# Fitting a minibinder to a cupin

A lone arginine stands out on one face of a cupin type-2 domain-containing protein from the Bacteroidota/Chlorobiota group. It sits on a strand, in a site otherwise rich in serine, threonine and aspartate. That site was the target for a 66-residue helical minibinder.

Target sequence: MKYLSLVLAIIVTVNCNSRSSLENTHTHFQLESGNLMSDISEDLLGNSLTYPDGDPSLTTSVAVWESGFVSPWHYHPFTGSATVLQGELTVDFDTTSSINDSDGDKVSSMRKTFKAGEAIMAIQNVWHQASNQSDEQLIFMVSWIGEKGKPVVMQ

Starting binder: SREVEFLELSVASQRQSVETAREKVEEARARDPGSPKLQKLQKKLKAVEEFLASLERELAEARRRA

This is the structural model for those sequences.
């Protein structure tokens, strides 16, 4: 029997339903009032903030990743605000590959880790791979400042 | 400690990345030593080696704290 794409979706559902569904998975966000980021105009790589020239749009996504989850290598053509709500986000960047090199091998040339309560400007046009390297569930949210009809994630 | 264990795994993974990058440089050098592809691969190799050195320093520091 093959356990490819369909089995992956089924396994996640079955595992949650069969054994783990009774454990406490309730999340309590313990944030204080105030700015998580304030008046920033550069990302962590030193690139200046720019807004898109096209027809504007917003996209906000939530990620809920279990321990050990690893994303594909990807990049974002647009910037935004990323906030870690729970757990720890690890990001590996490839600062040596062009965004036009989708088929080339990606390498980790830099790593950053972000904890609950931290916010950053989303990195634009840099290949990266995000992961949950900790023992806790990771919850984070990204709001992208984009252009209508254009994707916020490229692979 | 958990910090030391995480860094040990990170170093091991990055050592493998360096080895792979070295193999790709040697393959490209054998094929065409003057190519732009070789220059690109050499830049990648330098980047992954520098990051490995950084991880090794961080691991050594973490071991001293443990």
């Amino acid at each position: 029997m093959k356990y490819l794409s369909l089995v992956l979706a089924i396994i996640v559902t079955v595992n949650c339903n069969s054994r783990s569904s009774l454990e406490n998975t309730h999340t309590h966000f313990q944030l204080e009032s105030g700015n998580l980021m304030s008046d920033i105009s550069e990302d962590l790589l030193g690139n200046s903030l720019t807004y898109p020239d096209g027809d504007p749009s917003l996209t906000t996504s939530v990620a809920v990743w279990e321990s050990g989850f690893v994303s594909p290598w990807h990049y974002h053509p647009f910037t935004g605000s990323a906030t870690v709500l729970q757990g720890e986000l690890t990001v590996d960047f490839d600062t040596t590959s062009s965004i036009n090199d989708s088929d080339g091998d990606k390498v980790s040339s830099m790593r950053k880790t972000f904890k609950a309560g931290e916010a950053i400007m989303a990195i634009q046009n840099v290949w990266h791979q995000a992961s949950n390297q900790s023992d806790e569930q990771l919850i984070f949210m990204v709001s992208w400042i984009g252009e209508k009809g254009k994707p916020v994630v490229m692979q | 400690s958990r910090e030391v264990e995480f860094l040990e795994l990170s170093v091991a993974s990055q050592r493998q990345s360096v080895e792979t990058a070295r193999e790709k440089v040697e393959e490209a050098r054998a094929r065409d030593p003057g190519s732009p592809k070789l220059q690109k691969l050499q830049k990648k190799l330098k980047a992954v080696e520098e990051f490995l050195a950084s991880l090794e320093r961080e691991l050594a520091e973490a071991r001293r704290r443990a």

Nothing was tested at the bench: all structures and binding outcomes here are computed predictions.

On the binder's first helix, F6 rested against target Q133, S10 hydrogen-bonded to that arginine, R111, Q14 bonded to the S108 backbone, and K24 paired with D105. On the second, K40 paired with target D101, K44 engaged D94, T96 and S97, V48 touched V107, and F51 lay along S108 through R111.

In each round, a script made substitutions in the current lead, the best design so far.

## Round 1: F6→N, S10→E

With F6→N and S10→E, the binder was expected to bind about as tightly. N6 gave up the contact with target Q133, E10 only grazed R111, and binder F51 lost touch with S108. Those contacts seemed dispensable here, although attraction between glutamate and arginine may have offset their loss. The starting design remained the lead.

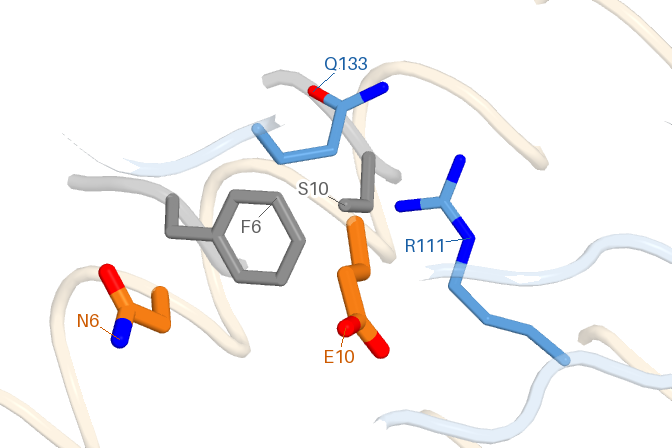
F6→N and S10→E near target R111 and Q133, with old side chains in gray, new ones in orange and target residues in blue. Only one of the repeated predictions is pictured each time, with dashes for its possible hydrogen bonds; the text follows the consensus of the predictions, so the two can differ.

## Round 2: R2→N, A47→S, V48→Y

Following R2→N, A47→S and V48→Y, the modelled complex was far less stable, with no reliable binding arrangement. Binder R2 had held no steady contact, A47 had skimmed target T96 and S109, and V48 had met V107. Tyrosine may have been too bulky for that valine pairing, but it was not tested alone.

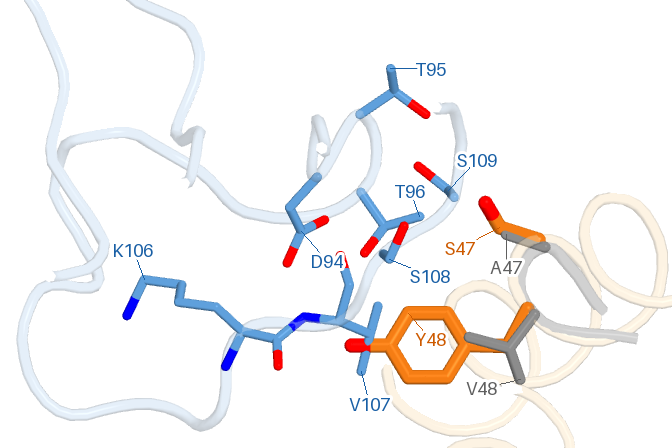
V48→Y and A47→S overlaid on the earlier pose, near target T96, V107 and S109.

## Round 3: Q14→V, K24→H, F51→K

The Q14→V, K24→H, F51→K variant was predicted to perform far worse than the current lead, and its placement was uncertain. Valine could not replace glutamine's hydrogen bond to target S108, and mostly neutral histidine was a poor partner for D105. Lysine also put a positive charge where a ring had lain against R111. Any of these could have contributed.

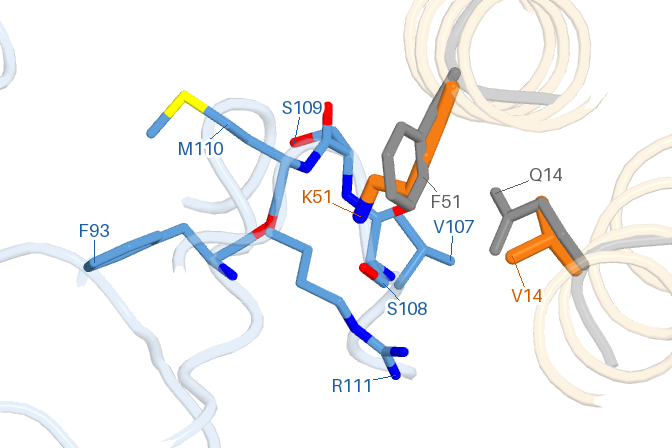
F51→K and Q14→V superimposed on the earlier pose, beside target S108 through R111.

## Round 4: A47→R, V48→Q

Predicted affinity following A47→R and V48→Q turned out much lower, and the binder found no convincing position. Small side chains facing target T96, S109 and V107 had become long, polar ones. Crowding or the loss of the greasy V107 contact could explain the result.

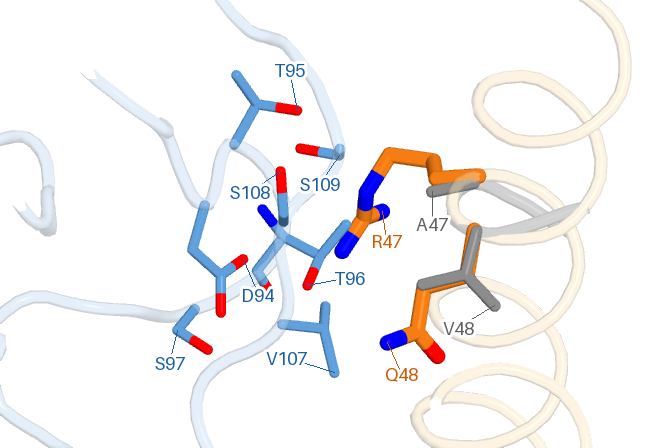
A47→R and V48→Q placed on the earlier pose, near target T96, V107 and S109.

## Round 5: R2→H, K44→H

R2→H and K44→H left computed affinity greatly diminished, with no dependable pose. Binder K44 had formed a salt bridge with target D94 and hydrogen bonds with T96 and S97. Histidine lacks lysine's reach and steady charge, making it the likelier culprit at 44 than at position 2, which had no firm contact to lose.

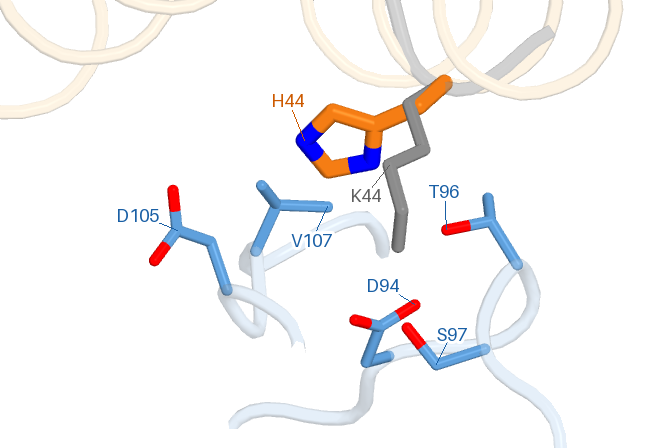
K44→H overlaid on the earlier pose, among target D94, T96 and S97.

## Round 6: R2→Y, Q14→H

With R2→Y and Q14→H, the binder was expected to bind far less tightly, and its docking was unresolved. Of the two replaced residues, only Q14 had a steady contact, to the target's S108 backbone. Glutamine's flexible amide may have suited that bond better than a ring, though the tyrosine's part remained unknown.

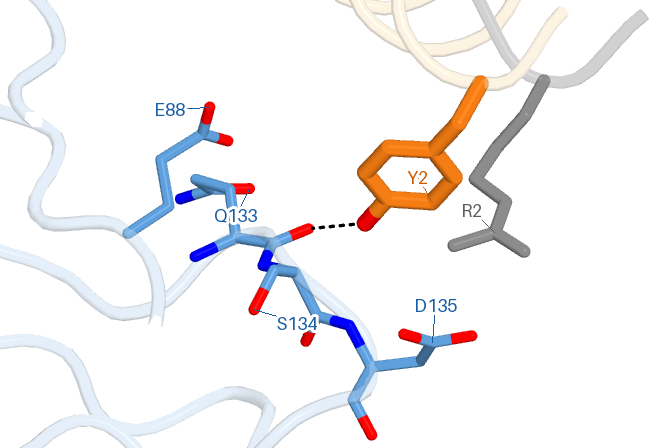
R2→Y near target E88, Q133, S134 and D135.

## Round 7: R2→L, Q14→M

Following R2→L and Q14→M, the predicted complex was much less stable and had no trustworthy geometry. Methionine is about as long as glutamine but cannot donate a hydrogen bond to target S108. Leucine meanwhile removed a positive charge near the target's acidic D135, so either substitution might have hurt.

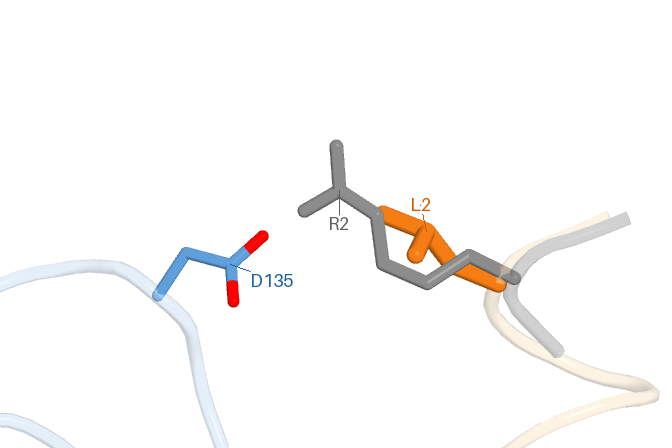
R2→L superimposed on the earlier pose, near target D135.

## Round 8: R2→N, Q14→E, K44→M

The R2→N, Q14→E, K44→M variant fell far below the current lead in predicted binding, without a credible pose. Methionine removed the charge that had paired with target D94, and glutamate lacked the amide that had bonded to S108. All three substitutions made the binder more negative, plausibly a poor match for this aspartate-rich surface.

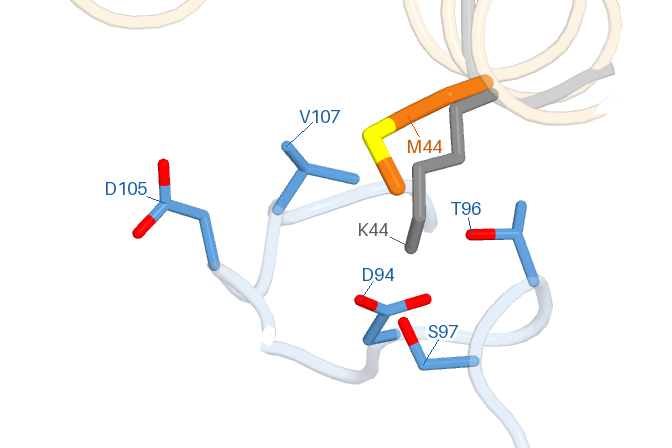
K44→M beside target D94, T96, S97 and D105.

## Round 9: Q42→E, K44→R

Predicted affinity following Q42→E and K44→R turned out much higher. Binder R44 kept lysine's links to target D94, T96 and S97, while also pressing against T96 and V107 and hydrogen-bonding to the D105 backbone. Arginine's broad, flat tip can bond in several directions, which probably suited this loop. Position 42 made no steady contact before or after, though its role was not isolated.

Elsewhere, binder R2 gained hydrogen bonds to target S67 and the Q133 backbone and settled against S134, while K24 lost its salt bridge to D105. Both substitutions were carried forward in the new lead.

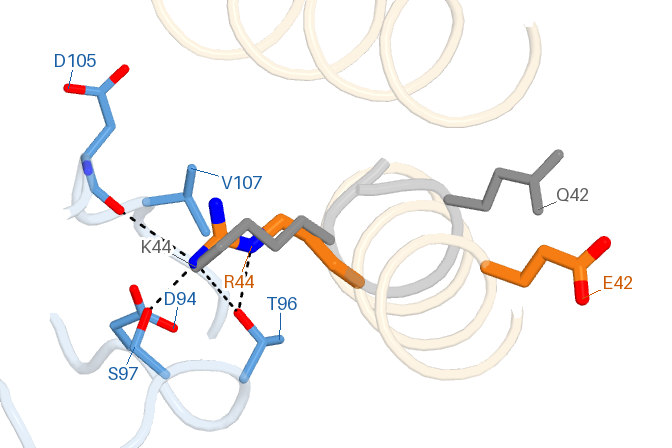
K44→R and Q42→E, with target D94, T96, S97, D105 and V107.

## Round 10: F6→D, F51→Y, L55→P

F6→D, F51→Y and L55→P sharply reduced computed affinity and left the binder's position in doubt. In the current lead, F6 lay against target T90, R111 and Q133, F51 covered S108 through R111, and L55 brushed R111. Aspartate removed one ring and tyrosine added a hydroxyl to the other, while proline may have disrupted the second helix itself.

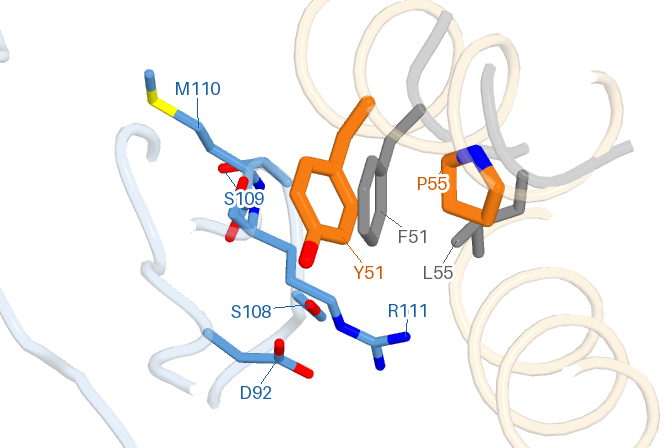
F51→Y and L55→P overlaid on the earlier pose, beside target S108 through R111.

## Round 11: R2→N, F6→Y

With R2→N and F6→Y, the binder was expected to bind less tightly. Binder R2 had engaged target S67, Q133 and S134 and formed a salt bridge with D135, whereas the shorter, neutral N2 managed only a hydrogen bond to D135. Y6 stayed against Q133 and hydrogen-bonded to R111, but lost T90. The shrunken network at position 2 seemed the likelier cost.

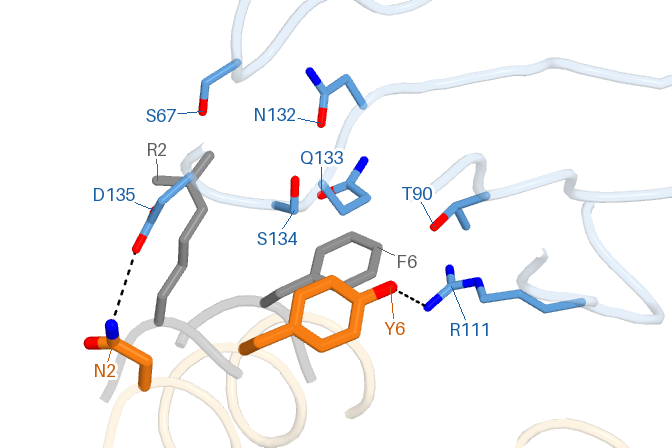
R2→N and F6→Y among target S67, T90, R111, Q133 and D135.

## Round 12: R2→Q, R44→F, F51→Y

Following R2→Q, R44→F and F51→Y, the modelled complex was far less stable, with no well-defined pose. The binder lost the charges that had paired with target D135 and D94, and phenylalanine offered no hydrogen bonds to T96 or S97. Those losses made the subtler change at 51 impossible to judge.

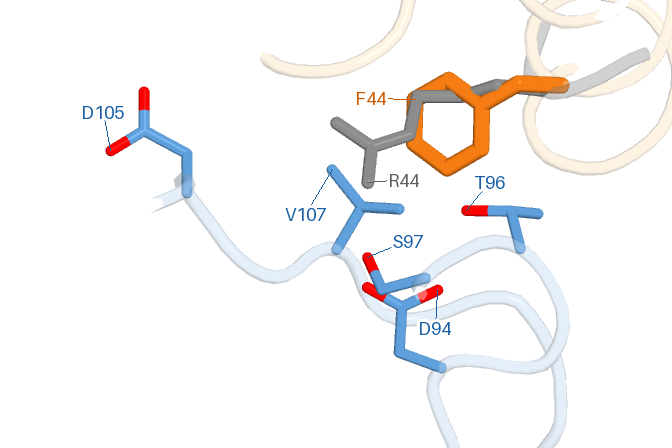
R44→F placed on the earlier pose, near target D94, T96, S97 and V107.

## Round 13: Q14→Y, R44→W, F51→I

The Q14→Y, R44→W, F51→I variant was predicted to perform much worse than the current lead and could not be placed reliably. Bulky rings replaced flexible polar side chains facing target S108 and D94, and isoleucine lacked the flat face F51 had laid along the strand. Extra bulk at 44 was probably no replacement for charge.

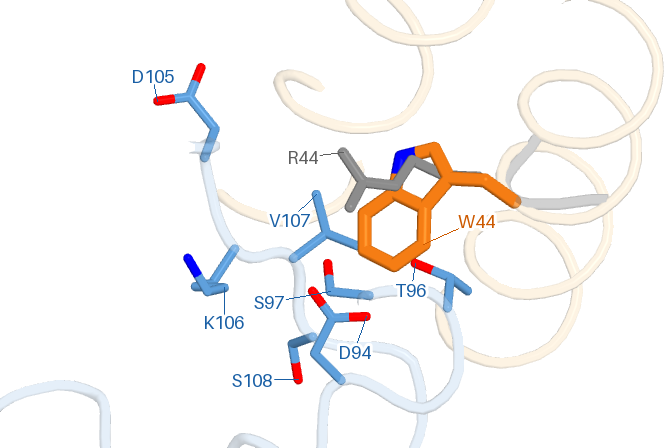
R44→W superimposed on the earlier pose, near target D94, T96, D105 and V107.

## Round 14: L9→A, E23→R, P36→E

Predicted affinity following L9→A, E23→R and P36→E turned out higher. None of these positions touched the target steadily, before or after, although binder R2 gained a hydrogen bond to the target's S134 backbone. The contacts did little to explain the improvement, which may have reflected subtle changes in the helices. All three substitutions passed into the new lead.

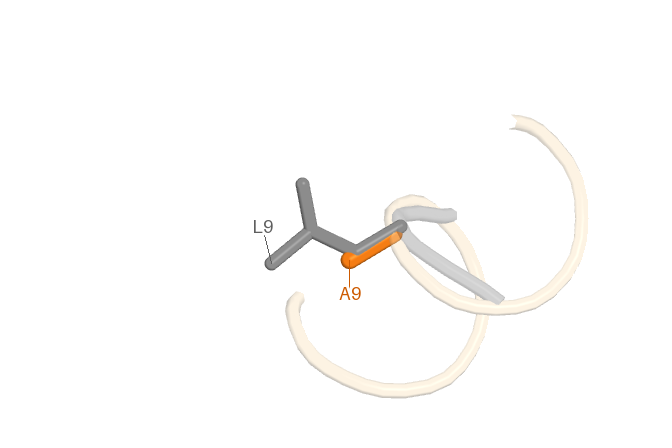
L9→A, with no target residue close enough to be drawn.

## Round 15: Q14→H, R44→I, A47→S

Q14→H, R44→I and A47→S left computed affinity far below the current lead's, and the binder shifted. I44 touched only target T96, giving up arginine's salt bridge and hydrogen bonds. H14 bonded to S108 and leaned on R111, while S47 made no steady contact.

Binder R23 now paired with target D105, and K24 bonded to T96 and S97, but R2 lost its hold on Q133 and the S134 backbone. The new contacts apparently could not make up for weakening both arginine networks.

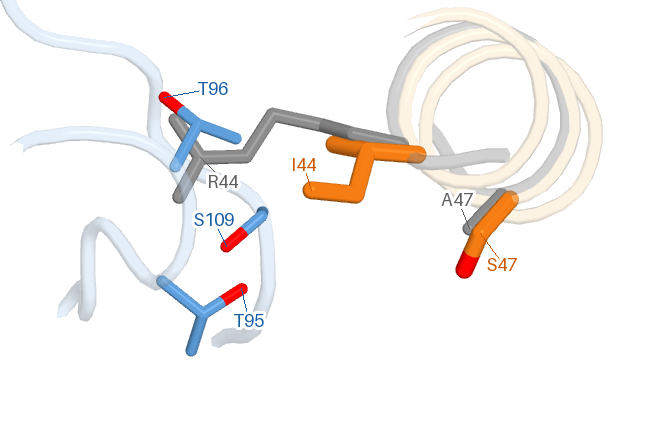
R44→I and A47→S near target T95, T96 and S109, with the old binder laid onto the new pose.

## Round 16: R2→L, F6→L, R44→T

With R2→L, F6→L and R44→T, the binder was expected to bind far less tightly, and no clear pose emerged. Neither leucine at 2 nor threonine at 44 could form a salt bridge to target D135 or D94. Losing both charges probably outweighed the smaller side chain at 6.

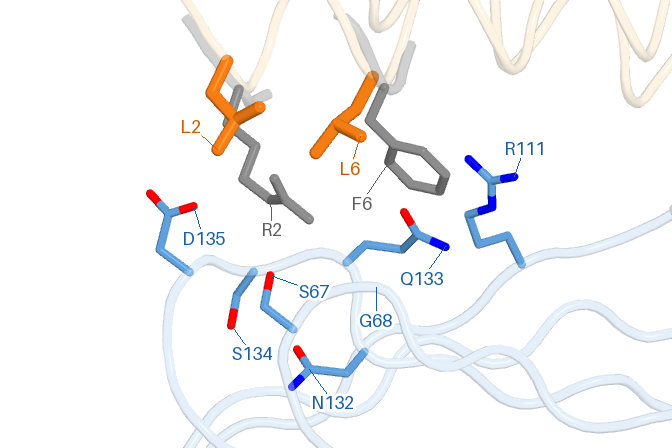
R2→L and F6→L overlaid on the earlier pose, near target S67, R111, Q133 and D135.

## Round 17: F6→Y, S10→T, F51→S

Following F6→Y, S10→T and F51→S, the predicted complex was much less stable and its arrangement uncertain. The first two were modest changes beside target R111, whereas serine removed the ring that had covered S108 through R111. That loss was the likeliest cause, though it was not isolated.

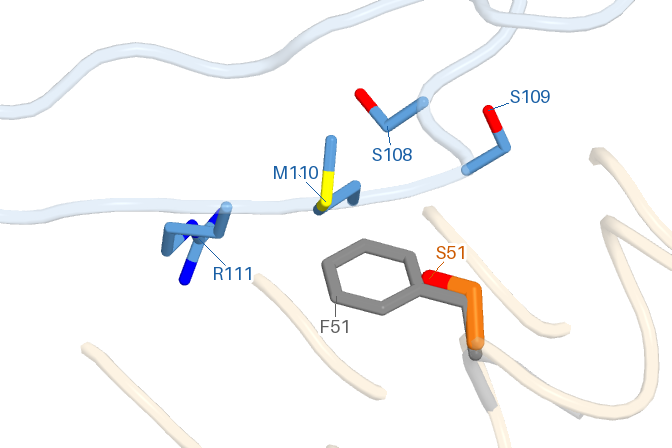
F51→S placed on the earlier pose, beside target S108, S109, M110 and R111.

## The final design

The round 14 design was the best overall, carrying L9→A, E23→R, P36→E, Q42→E and K44→R. It was predicted to bind far better than the start, with a confidently modelled interface.

Final binder: SREVEFLEASVASQRQSVETARRKVEEARARDPGSEKLQKLEKRLKAVEEFLASLERELAEARRRA

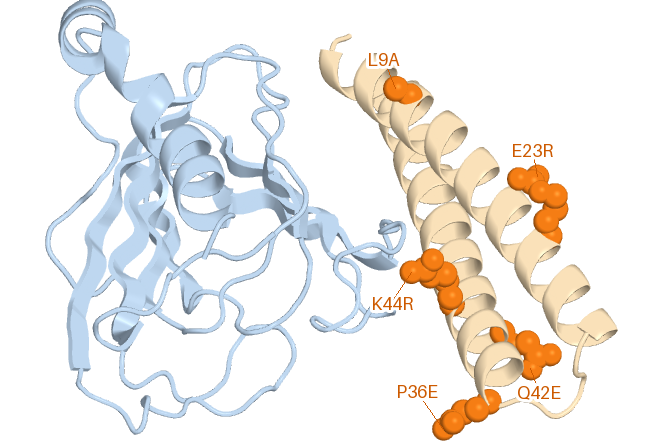
The final complex, with the target in pale blue, the binder in pale orange and side chains that differ from the start as orange spheres.

## What this target wants

The predictions favor a long, positive side chain at each end of the site. Binder R44 paired with target D94, bonded to T96, S97 and the D105 backbone, and rested against V107. Binder R2 paired with D135 and engaged S67, Q133 and S134. Every variant with an uncharged replacement at either position fared worse.

Between them, the predictions favor phenylalanine at binder position 51 along the target's S108 to R111 stretch, a compact valine at 48 against V107, and glutamine at 14 for the S108 backbone. F6 and S10 completed the interface around R111, though replacing both was tolerated in the starting design.

The modelled results argue against bulky or polar replacements at 47 and 48, giving up the ring at 51, and trading charge for greasy bulk at 44. Because substitutions always came in groups, these preferences remain inferences about individual positions.